# Residue replacements at the interface between a nanobody and the YbaY lipoprotein

Lys97 gave this site its character: a positively charged side chain on a target strand, gripped in the starting model by an acid and an aromatic ring of the binder. The target was the lipoprotein YbaY from *Saezia sanguinis*, possibly only one domain of it. The binder was a nanobody, numbered here sequentially along the chain rather than by an antibody scheme. The structures were modelled, and every reported effect on binding rests on a computed interface score, not on an experiment.

Target sequence: MMKKLLGLFFVALFMSACGTMSQNSTLSGEVYYNDRSALPMGATLTVTLMDESDNRDVSTALSHASYEIKHQVPLPFVLSYDSTKLRAGNTYVLDAKIEYQGKLLYATRERAKVNLDGGSKTGIRVEVVKVY

Starting nanobody: DVQLVESGGGSVQAGGSLRLSCAASGRTSNIETRAWFRQAPGKEREFVVAIRLIFGSTSYADSVKGRFTISVDNAKDTVYLQMNSLKPEDTAVYYCAALDWRSLGGGNYDYWGLGTQVTVSS

Predicted structure:
């Protein structure tokens, strides 16, 4: 009882005293494509979470992660992001690219819209398509 | 290193048409997106149109949709902006821009032209 009360009291104090405190949240899922080509080992997957406002081609990256590919699709990803930078009504999307030795192999055709306001943040599926 | 050069600007009466060109040179193989922006006197630069070269998809600002058309001549590494039904509010310096696929979406394009003036008189 005292530990839970003390923990709630500490959380309330910090939230009250620090209006600019960063809060990290996570977003996870898999990148995939539907053609039957194998990826070269040593390719790199980069997944980027973007704030895509009404100016759709002026996007700001909130977070990204890069992975050296050791397995074929589906390729898991986990992103951390600062949830205090989310704005109500803004559109958030995932972009994914697979490259090898400086050459782009796969990219998202349509950036995957994600609901960061109360929606599921796990099991997200992001399709990429061949670009070469 | 990419260089962008606009051409085709000028003066036209309202309701008229102009066609802008943007020639790219240098290491253009990594460019994923070509775009046009504009800046009127005393205003901030604003987005007009973009085309993603990889997929050919286009995105237009609402203020120009249906009147402006972007197109690409891959052999000349050149994009065009066909501007029809021009209005005095379209008066601005028009800039072409290009985005490298390696950019992480920092809210800015990697390469910019110097701009071409478009003036629409009533």
């Amino acid at each position: 009882m005292m530990k839970k009360l003390l923990g709630l009291f500490f959380v309330a104090l910090f939230m009250s005293a620090c209006g600019t405190m960063s809060q990290n949240s996570t977003l996870s899922g898999e990148v995939y494509y539907n053609d039957r080509s194998a990826l070269p080992m040593g390719a790199t997957l980069t997944v980027t979470l973007m704030d895509e406002s009404d100016n759709r081609d002026v996007s700001t990256a909130l977070s990204h992660a890069s992975y050296e590919i050791k397995h074929q699709v589906p390729l898991p990803f986990v992103l951390s992001y600062d949830s205090t930078k989310l704005r109500a009504g803004n559109t958030y999307v995932l972009d994914a690219k697979i490259e090898y030795q400086g050459k782009l192999l796969y990219a998202t055709r349509e950036r995957a819209k994600v609901n960061l306001d109360g929606g599921s943040k796990t099991g997200i599926r992001v399709e990429v398509v061949k670009v070469y | 290193d990419v260089q962008l050069v606009e051409s085709g600007g000028g003066s036209v009466q309202a309701g008229g048409s102009l066609r802008l060109s943007c020639a790219a040179s240098g290491r253009t193989s990594n460019i994923e997106t070509r775009a046009w922006f504009r800046q009127a006197p005393g205003k901030e630069r604003e987005f007009v149109v973009a085309i993603r070269l990889i997929f050919g998809s286009t995105s237009y600002a609402d203020s120009v949709k249906g009147r402006f058309t972007i197109s690409v001549d891959n052999a000349k590494d050149t994009v065009y902006l066909q501007m029809n039904s021009l209005k005095p509010e379209d008066t601005a310096v028009y800039y072409c821009a290009a985005l490298d696929w390696r950019s992480l979406g920092g809210g800015n394009y990697d390469y910019w032209g110097l701009g071409t003036q478009v003036t629409v008189s009533s």

In the starting model, the binder's Glu32 formed a salt bridge with Lys97, and its Trp101 packed across Lys97, Glu99 and Leu104 of the target. In the second binding loop, Phe55 lay among Ala107, Thr108, Arg109, Val129 and Val131 of the target, with Ile54 beside it on Val131. The third loop ran along the target's strands through backbone hydrogen bonds from Gly105 to Ala61 and from Gly107 to Ser59. Each step below tested one replacement on the template, meaning the best design so far.

## 1. Serine in place of Gly106

Gly106 sat in the binder's third loop and made only slight contact with the target's Ser59. Against the target, serine in place of Gly106 was predicted to make for a better binder, and it was carried into the template. The serine itself only grazed Thr60. Nearby, the binder's Leu104 moved from His64 to Met50 and Asp95, and Phe47 from Asp57 to Arg56. These small exchanges did not clearly explain the gain.

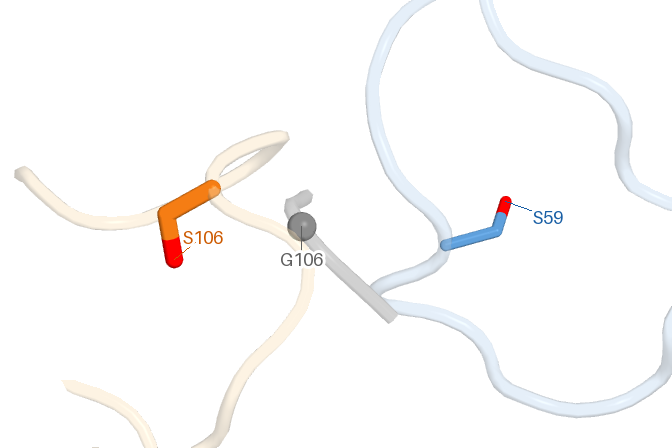
Serine (orange) in place of the binder's Gly106 (gray), with Ser59 of the target in blue. Only one of the repeated predictions is pictured each time, with dashes for its possible hydrogen bonds; the text follows the consensus of the predictions, so the two can differ.

## 2. Tyrosine in place of Asn30

Asn30, in the first binding loop, lightly touched the target's Gly102. Predicted affinity after tyrosine in place of Asn30 stood below that of the template, which was left as it was. The ring did pack against Gly102, so contact increased while the predicted binding weakened. The contacts offered no explanation.

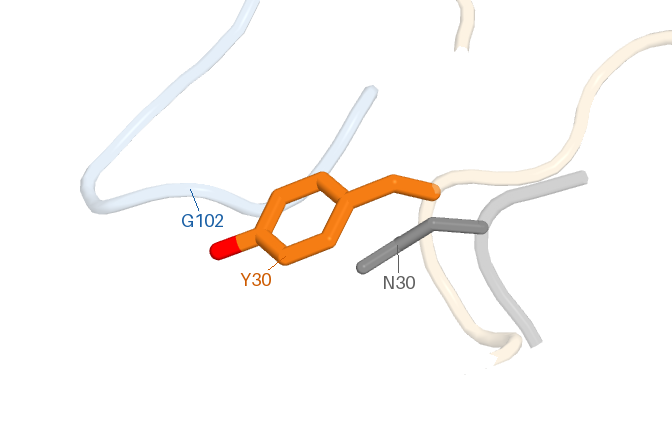
Tyrosine in place of the binder's Asn30, with the target's Gly102.

## 3. Tryptophan in place of Arg52

Arg52, in the second loop, used its side chain to hydrogen-bond to the backbone of the target's Thr108 and Arg109. It also packed on Arg111, although that residue and Lys97 carry the same charge. For binding to the target, tryptophan in place of Arg52 was predicted to be severely harmful, and it was dropped. The pose shifted, and the new ring only brushed Arg111. The likely reason was the loss of the arginine's hydrogen bonds, which the bulky ring did not replace.

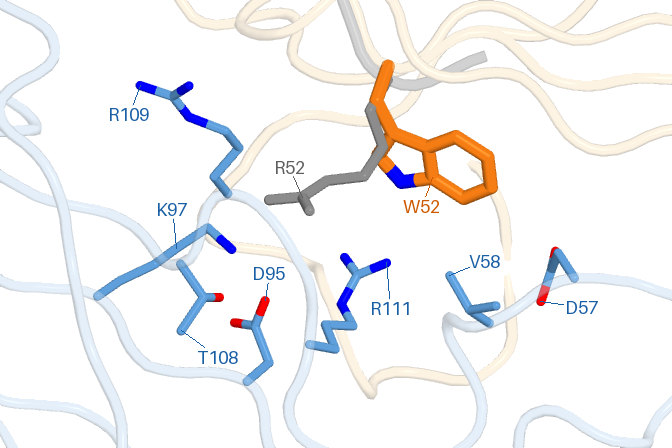
Tryptophan in place of the binder's Arg52, with Asp57, Val58, Asp95, Lys97, Thr108, Arg109 and Arg111 of the target.

## 4. Isoleucine in place of Leu99

Leu99, at the start of the third loop, packed on the target's Val58. Against the target, isoleucine in place of Leu99 was predicted to make for a worse binder, so the leucine stayed. The isoleucine kept no steady contact with the target, though the binder's Phe47 regained Asp57. Both side chains are greasy and equal in size, so the difference probably lay in shape.

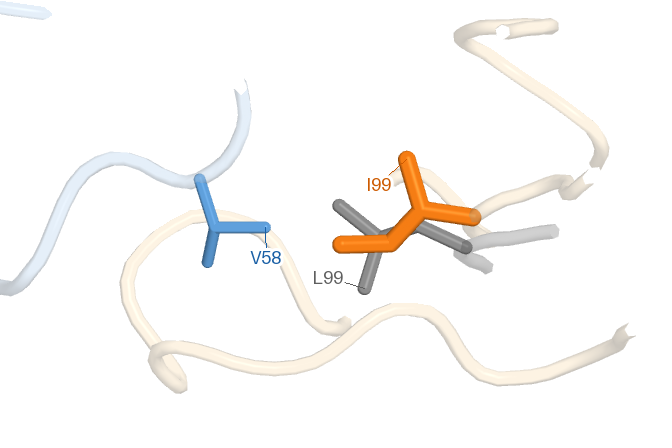
Isoleucine in place of the binder's Leu99, with the target's Val58.

## 5. Tyrosine in place of Gly107

In the template, Gly107 of the third loop lay lightly against Val58, Ser59 and Thr60 of the target. Predicted affinity after tyrosine in place of Gly107 stood below that of the template, and the glycine was kept. The pose shifted, and the tyrosine made only faint contact with Ser59 and Thr60. Phe47 lost Arg56, and the binder's Leu104 lost Met50 and Asp95. A large ring was probably too bulky for this close stretch of the loop.

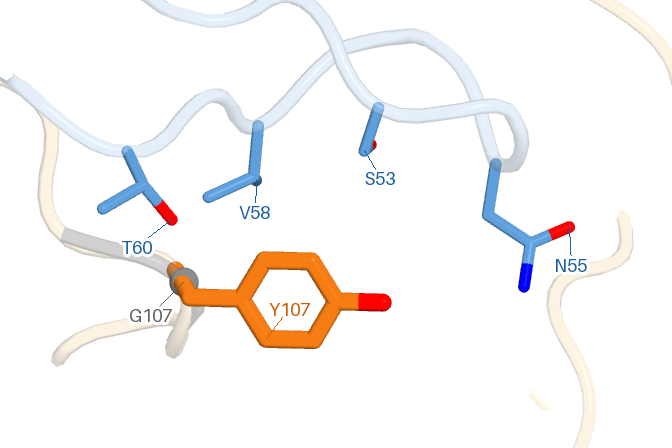
Tyrosine in place of the binder's Gly107, the old binder laid onto the new pose, with Ser53, Asn55, Val58 and Thr60 of the target.

## 6. Aspartate in place of Ser57

Ser57, in the second loop, had no steady contact with the target. For binding to the target, aspartate in place of Ser57 was predicted to be beneficial, and it joined Ser106 in the template. The aspartate made no steady contact either, but Arg52 no longer sat close to the like-charged Lys97. A negative charge facing a target surface rich in arginine and lysine may have helped from a distance.

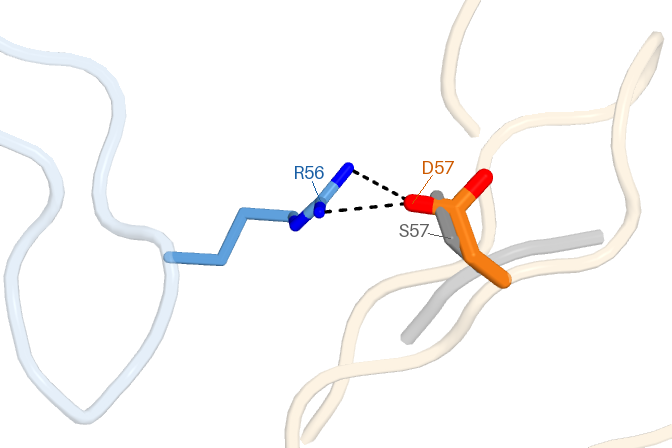
Aspartate in place of the binder's Ser57, with the target's Arg56.

## 7. Isoleucine in place of Phe55

Phe55, in the second loop, packed on Ala107, Thr108, Arg109, Val129 and Val131 of the target. Against the target, isoleucine in place of Phe55 was predicted to make for a far worse binder, and it was rejected. Only the packing on Arg109 survived. Phe47 also lost Arg56, and Arg52 again came close to Lys97. The smaller side chain, without a ring, probably could not cover the same surface.

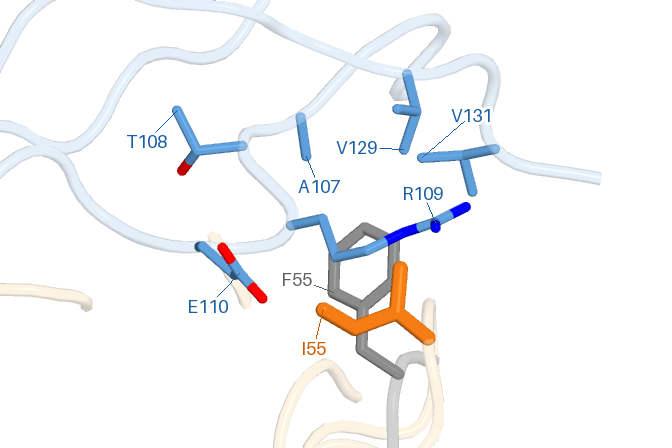
Isoleucine in place of the binder's Phe55, with Ala107, Thr108, Arg109, Glu110, Val129 and Val131 of the target.

## 8. Tyrosine in place of Arg52

Arg52 still hydrogen-bonded through its side chain to the backbone of Thr108 and Arg109, close to the like-charged Arg111. Predicted affinity after tyrosine in place of Arg52 stood far below that of the template, and the arginine remained. The model gave no trustworthy placement for this variant, so its contacts could not be read. The loss of the arginine's hydrogen bonds was again the likeliest cause.

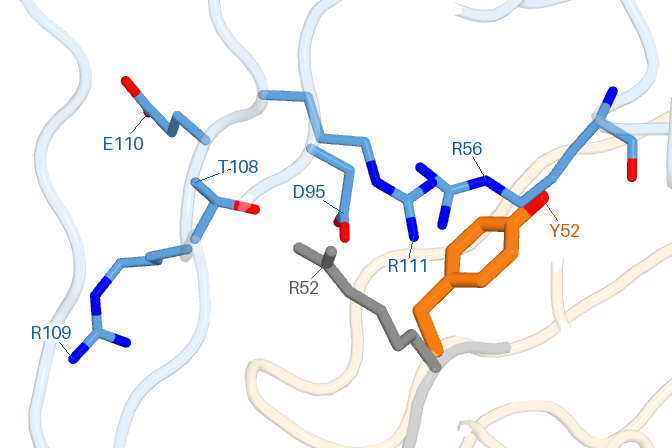
Tyrosine in place of the binder's Arg52, the variant laid onto the earlier design's pose, with Arg56, Asp95, Thr108, Arg109, Glu110 and Arg111 of the target.

## 9. Leucine in place of Phe55

Phe55 held the same five target residues as before. For binding to the target, leucine in place of Phe55 was predicted to be severely harmful, and it was not adopted. The leucine kept Arg109 and Val131 but lost the other three. Arg52 gained packing on Arg109, while Phe47 lost Arg56. As with isoleucine, a greasy side chain without the ring's breadth seemed insufficient.

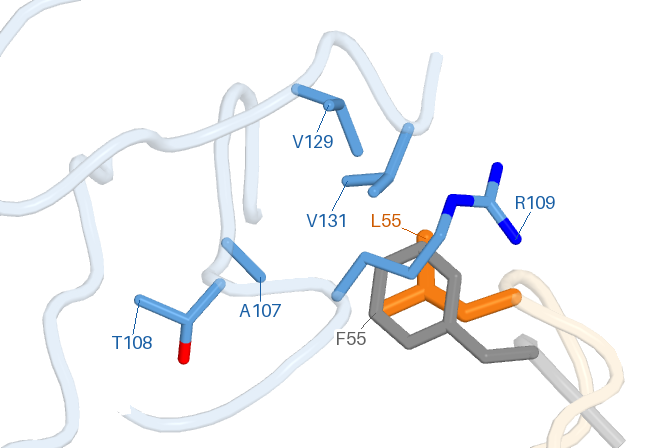
Leucine in place of the binder's Phe55, with Ala107, Thr108, Arg109, Val129 and Val131 of the target.

## 10. Glycine in place of Ser106

This step reversed the first replacement, now with Asp57 present in the binder. Ser106 lay lightly against the target's Ser59 and Thr60. Against the target, glycine in place of Ser106 was predicted to make for an essentially unchanged binder, and the template kept its serine. The pose shifted: Phe47 reached Val58, the binder's Ser59 hydrogen-bonded to the target's Asp57, and Trp101 packed on Gly102. In exchange, Glu32 lost a salt bridge with Arg111, Arg52 lost its hydrogen bond to Thr108, and Phe47 left Arg56. The gains and losses may simply have balanced.

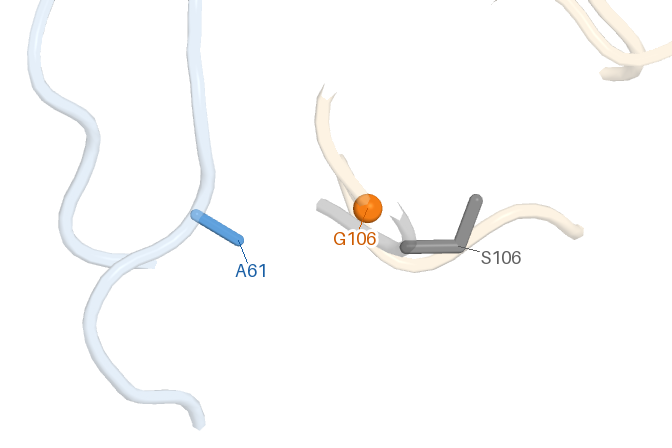
Glycine in place of the binder's Ser106, with the target's Ala61.

## 11. Serine in place of Ile54

Ile54, next to Phe55 in the second loop, packed on the target's Val131. Predicted affinity after serine in place of Ile54 stood far below that of the template, and the isoleucine was retained. The serine barely met Val131, and the pose shifted. A small polar side chain was probably a poor partner for a greasy valine.

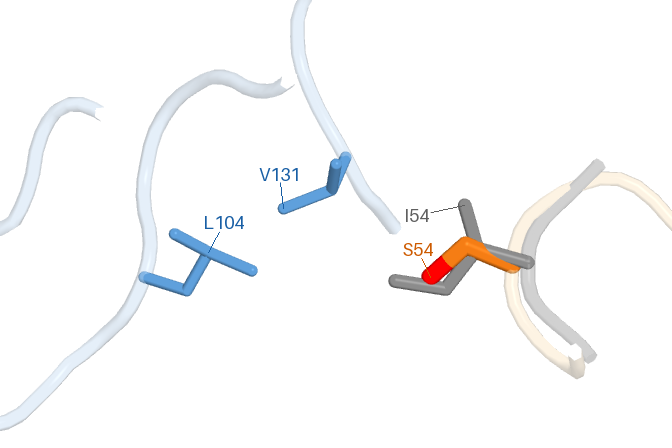
Serine in place of the binder's Ile54, with Leu104 and Val131 of the target.

## 12. Glutamine in place of Glu32

Glu32, in the first loop, formed salt bridges with Lys97 and Arg111 of the target. For binding to the target, glutamine in place of Glu32 was predicted to be harmful, and the template did not change. The glutamine held no steady contact, and the binder's Leu104 lost Asp95. Since glutamine is similar in size but uncharged, the missing negative charge was the probable cause.

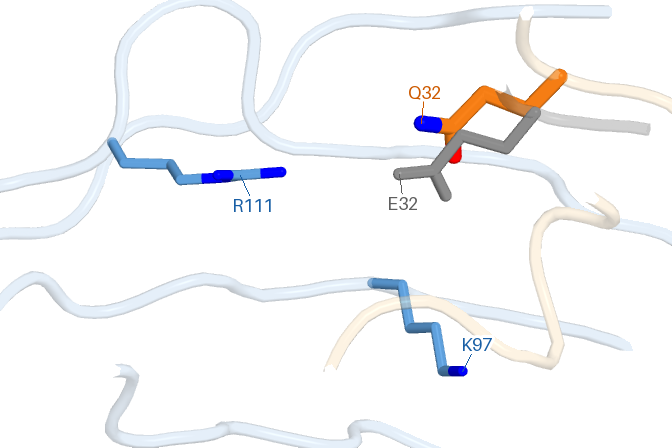
Glutamine in place of the binder's Glu32, with Lys97 and Arg111 of the target.

## 13. Arginine in place of Trp101

Trp101, in the third loop, packed on Lys97, Glu99 and Leu104 of the target. Against the target, arginine in place of Trp101 was predicted to make for a far worse binder, and the tryptophan stayed. The arginine formed a salt bridge with Glu99 and a side-chain hydrogen bond to the backbone of Gly102, but the pose shifted. These polar contacts apparently did not repay the lost aromatic packing.

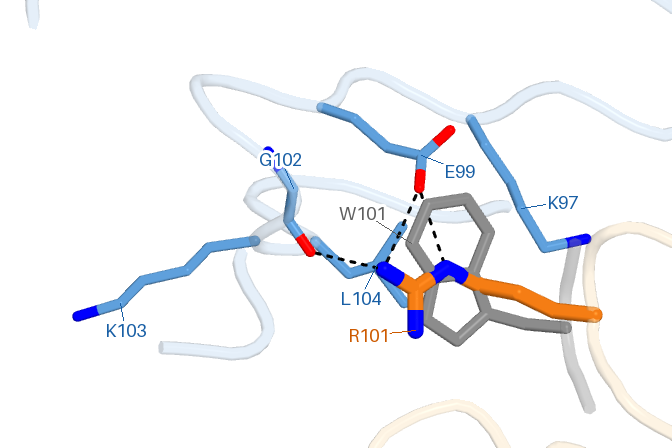
Arginine in place of the binder's Trp101, with Lys97, Glu99, Gly102, Lys103 and Leu104 of the target.

## 14. Asparagine in place of Gly105

Gly105, in the third loop, paired with the target's Ala61 through a hydrogen bond between the two backbones. Predicted affinity after asparagine in place of Gly105 stood far below that of the template, and the glycine was kept. The hydrogen bond disappeared, leaving only a glancing touch on Ala61. The added side chain probably disturbed the close backbone approach.

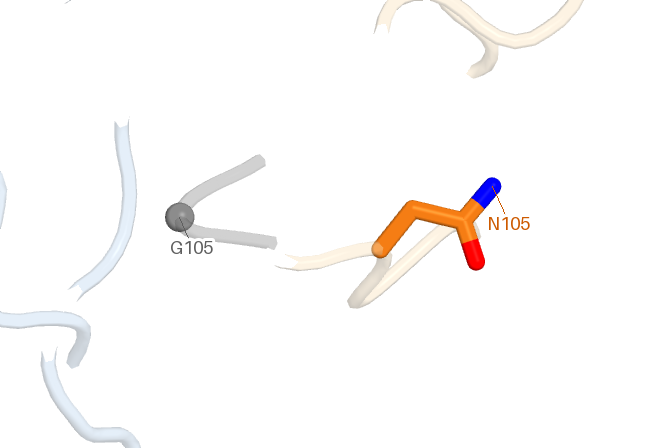
Asparagine in place of the binder's Gly105, the old binder laid onto the new pose, with no target residue close enough to be drawn.

## 15. Serine in place of Gly107

Gly107 again lay lightly against Val58, Ser59 and Thr60 of the target. For binding to the target, serine in place of Gly107 was predicted to be beneficial, and it entered the template beside Ser106 and Asp57. Its backbone hydrogen-bonded to that of the target's Ser59. Phe47 gained Val58, while Ala50 and the binder's Ser59 both engaged the target's Asp57. Glu32 lost Arg111, and Phe47 lost Arg56. A small side chain, unlike tyrosine, seemingly left room for the backbone pairing.

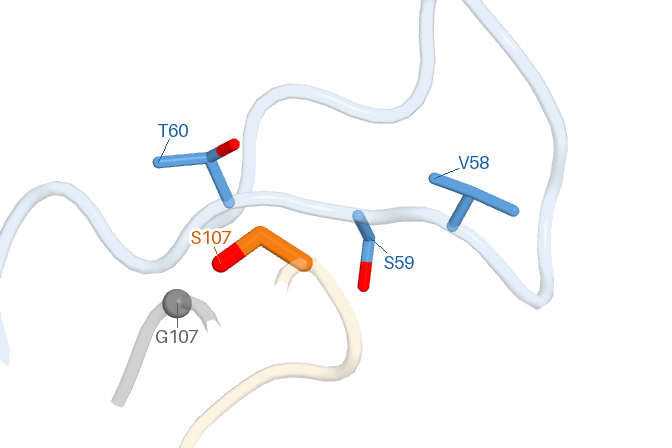
Serine in place of the binder's Gly107, with Val58, Ser59 and Thr60 of the target.

## 16. Lysine in place of Phe55

Phe55 remained packed on Ala107, Thr108, Arg109, Val129 and Val131. Against the target, lysine in place of Phe55 was predicted to make for a far worse binder, and it was discarded. The modelled pose was too uncertain for its contacts to be interpreted. A positive charge was probably ill suited to a patch made of valines and an arginine.

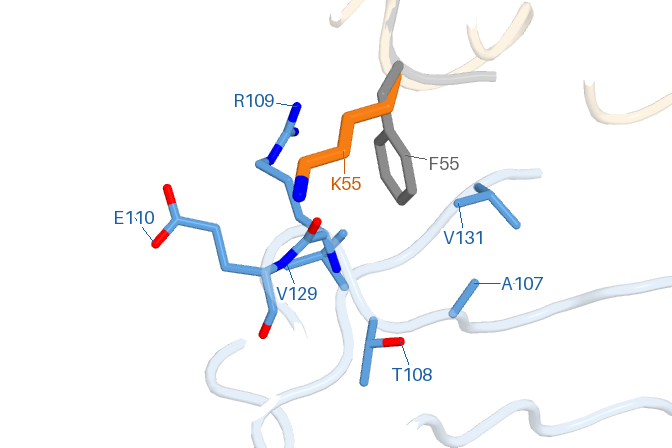
Lysine in place of the binder's Phe55, the variant laid onto the earlier design's pose, with Ala107, Thr108, Arg109, Glu110, Val129 and Val131 of the target.

## 17. Proline in place of Asp57

The binder's Asp57, introduced in step 6, now formed a salt bridge with the target's Arg56. Predicted affinity after proline in place of Asp57 stood far below that of the template, and the aspartate was kept. The proline had no steady contact. Phe47 lost Asn55 and Val58, and Ala50 lost the target's Asp57. The missing charge probably contributed, though proline's rigidity could have done so too.

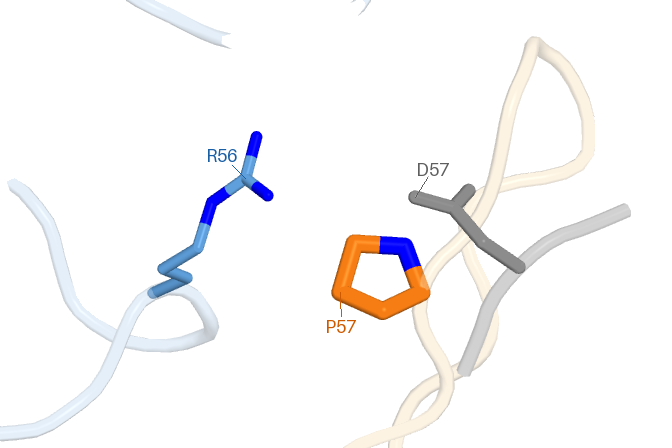
Proline in place of the binder's Asp57, with the target's Arg56.

## 18. Tyrosine in place of Arg52, on the later template

This replacement was repeated with Asp57 and Ser107 both present in the binder. Arg52 now packed on the target's Arg56 despite the like charge, and its side chain hydrogen-bonded to the backbone of Arg109. For binding to the target, tyrosine in place of Arg52 was predicted to be severely harmful, and the arginine stayed. Once more the variant had no reliable pose. The lost hydrogen bond remained the likeliest reason.

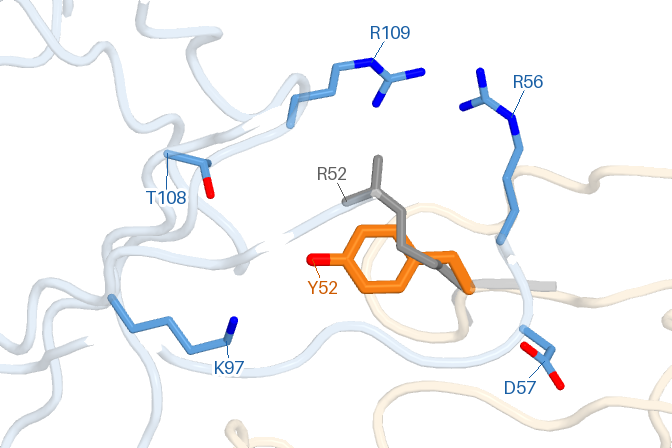
Tyrosine in place of the binder's Arg52 on the later template, with Arg56, Asp57, Lys97, Thr108 and Arg109 of the target.

## The resulting design

The best design carried three replacements: aspartate in place of Ser57, serine in place of Gly106 and serine in place of Gly107. It was predicted to bind far better than the starting nanobody, and its interface was modelled with confidence. In this model Ser106 also hydrogen-bonded to the target's Asp57, Val58 and Ser59.

Final nanobody: DVQLVESGGGSVQAGGSLRLSCAASGRTSNIETRAWFRQAPGKEREFVVAIRLIFGDTSYADSVKGRFTISVDNAKDTVYLQMNSLKPEDTAVYYCAALDWRSLGSSNYDYWGLGTQVTVSS

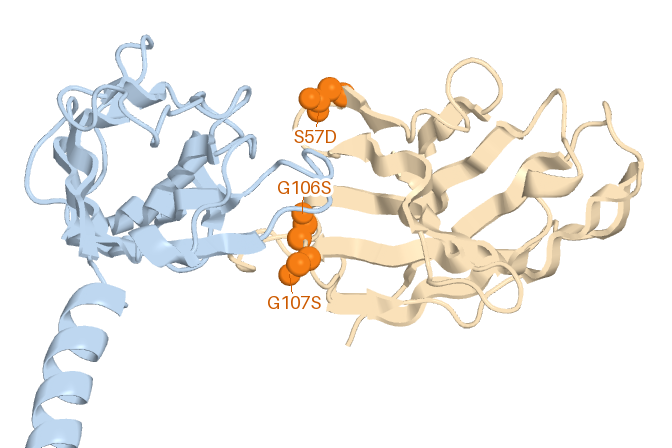
The whole final complex, with the target in pale blue, the binder in pale orange and the side chains that differ from the start as orange spheres.

## What this target wants from a binder

The predictions favored a broad aromatic side chain at position 55, against Ala107, Thr108, Arg109, Val129 and Val131 of the target. Isoleucine, leucine and lysine all fell far short there. Beside it, position 54 favored a greasy side chain for Val131 over a small polar one. Position 101 favored tryptophan across Lys97, Glu99 and Leu104, and a new salt bridge did not make up for its loss.

Charge mattered where it met its opposite. Position 32 favored a negative side chain facing Lys97. Position 57 favored aspartate near Arg56, over both serine and proline, although the proline result mixed charge with rigidity. Arginine was favored at position 52, where it reached the target's backbone and where neither tryptophan nor tyrosine served.

Along the third loop, the predictions favored close backbone pairing and small residues. Glycine was preferred to asparagine at position 105, and serine to both glycine and tyrosine at position 107. Serine at position 106 helped at first but made no clear difference once Asp57 was present, so its value remained uncertain. Leucine was favored over isoleucine at position 99, and asparagine over tyrosine at position 30, the latter for no evident reason. The changes to avoid were therefore bulk in the glycine-rich stretch, loss of the ring at positions 55 and 101, and loss of the charged side chains at positions 32 and 52.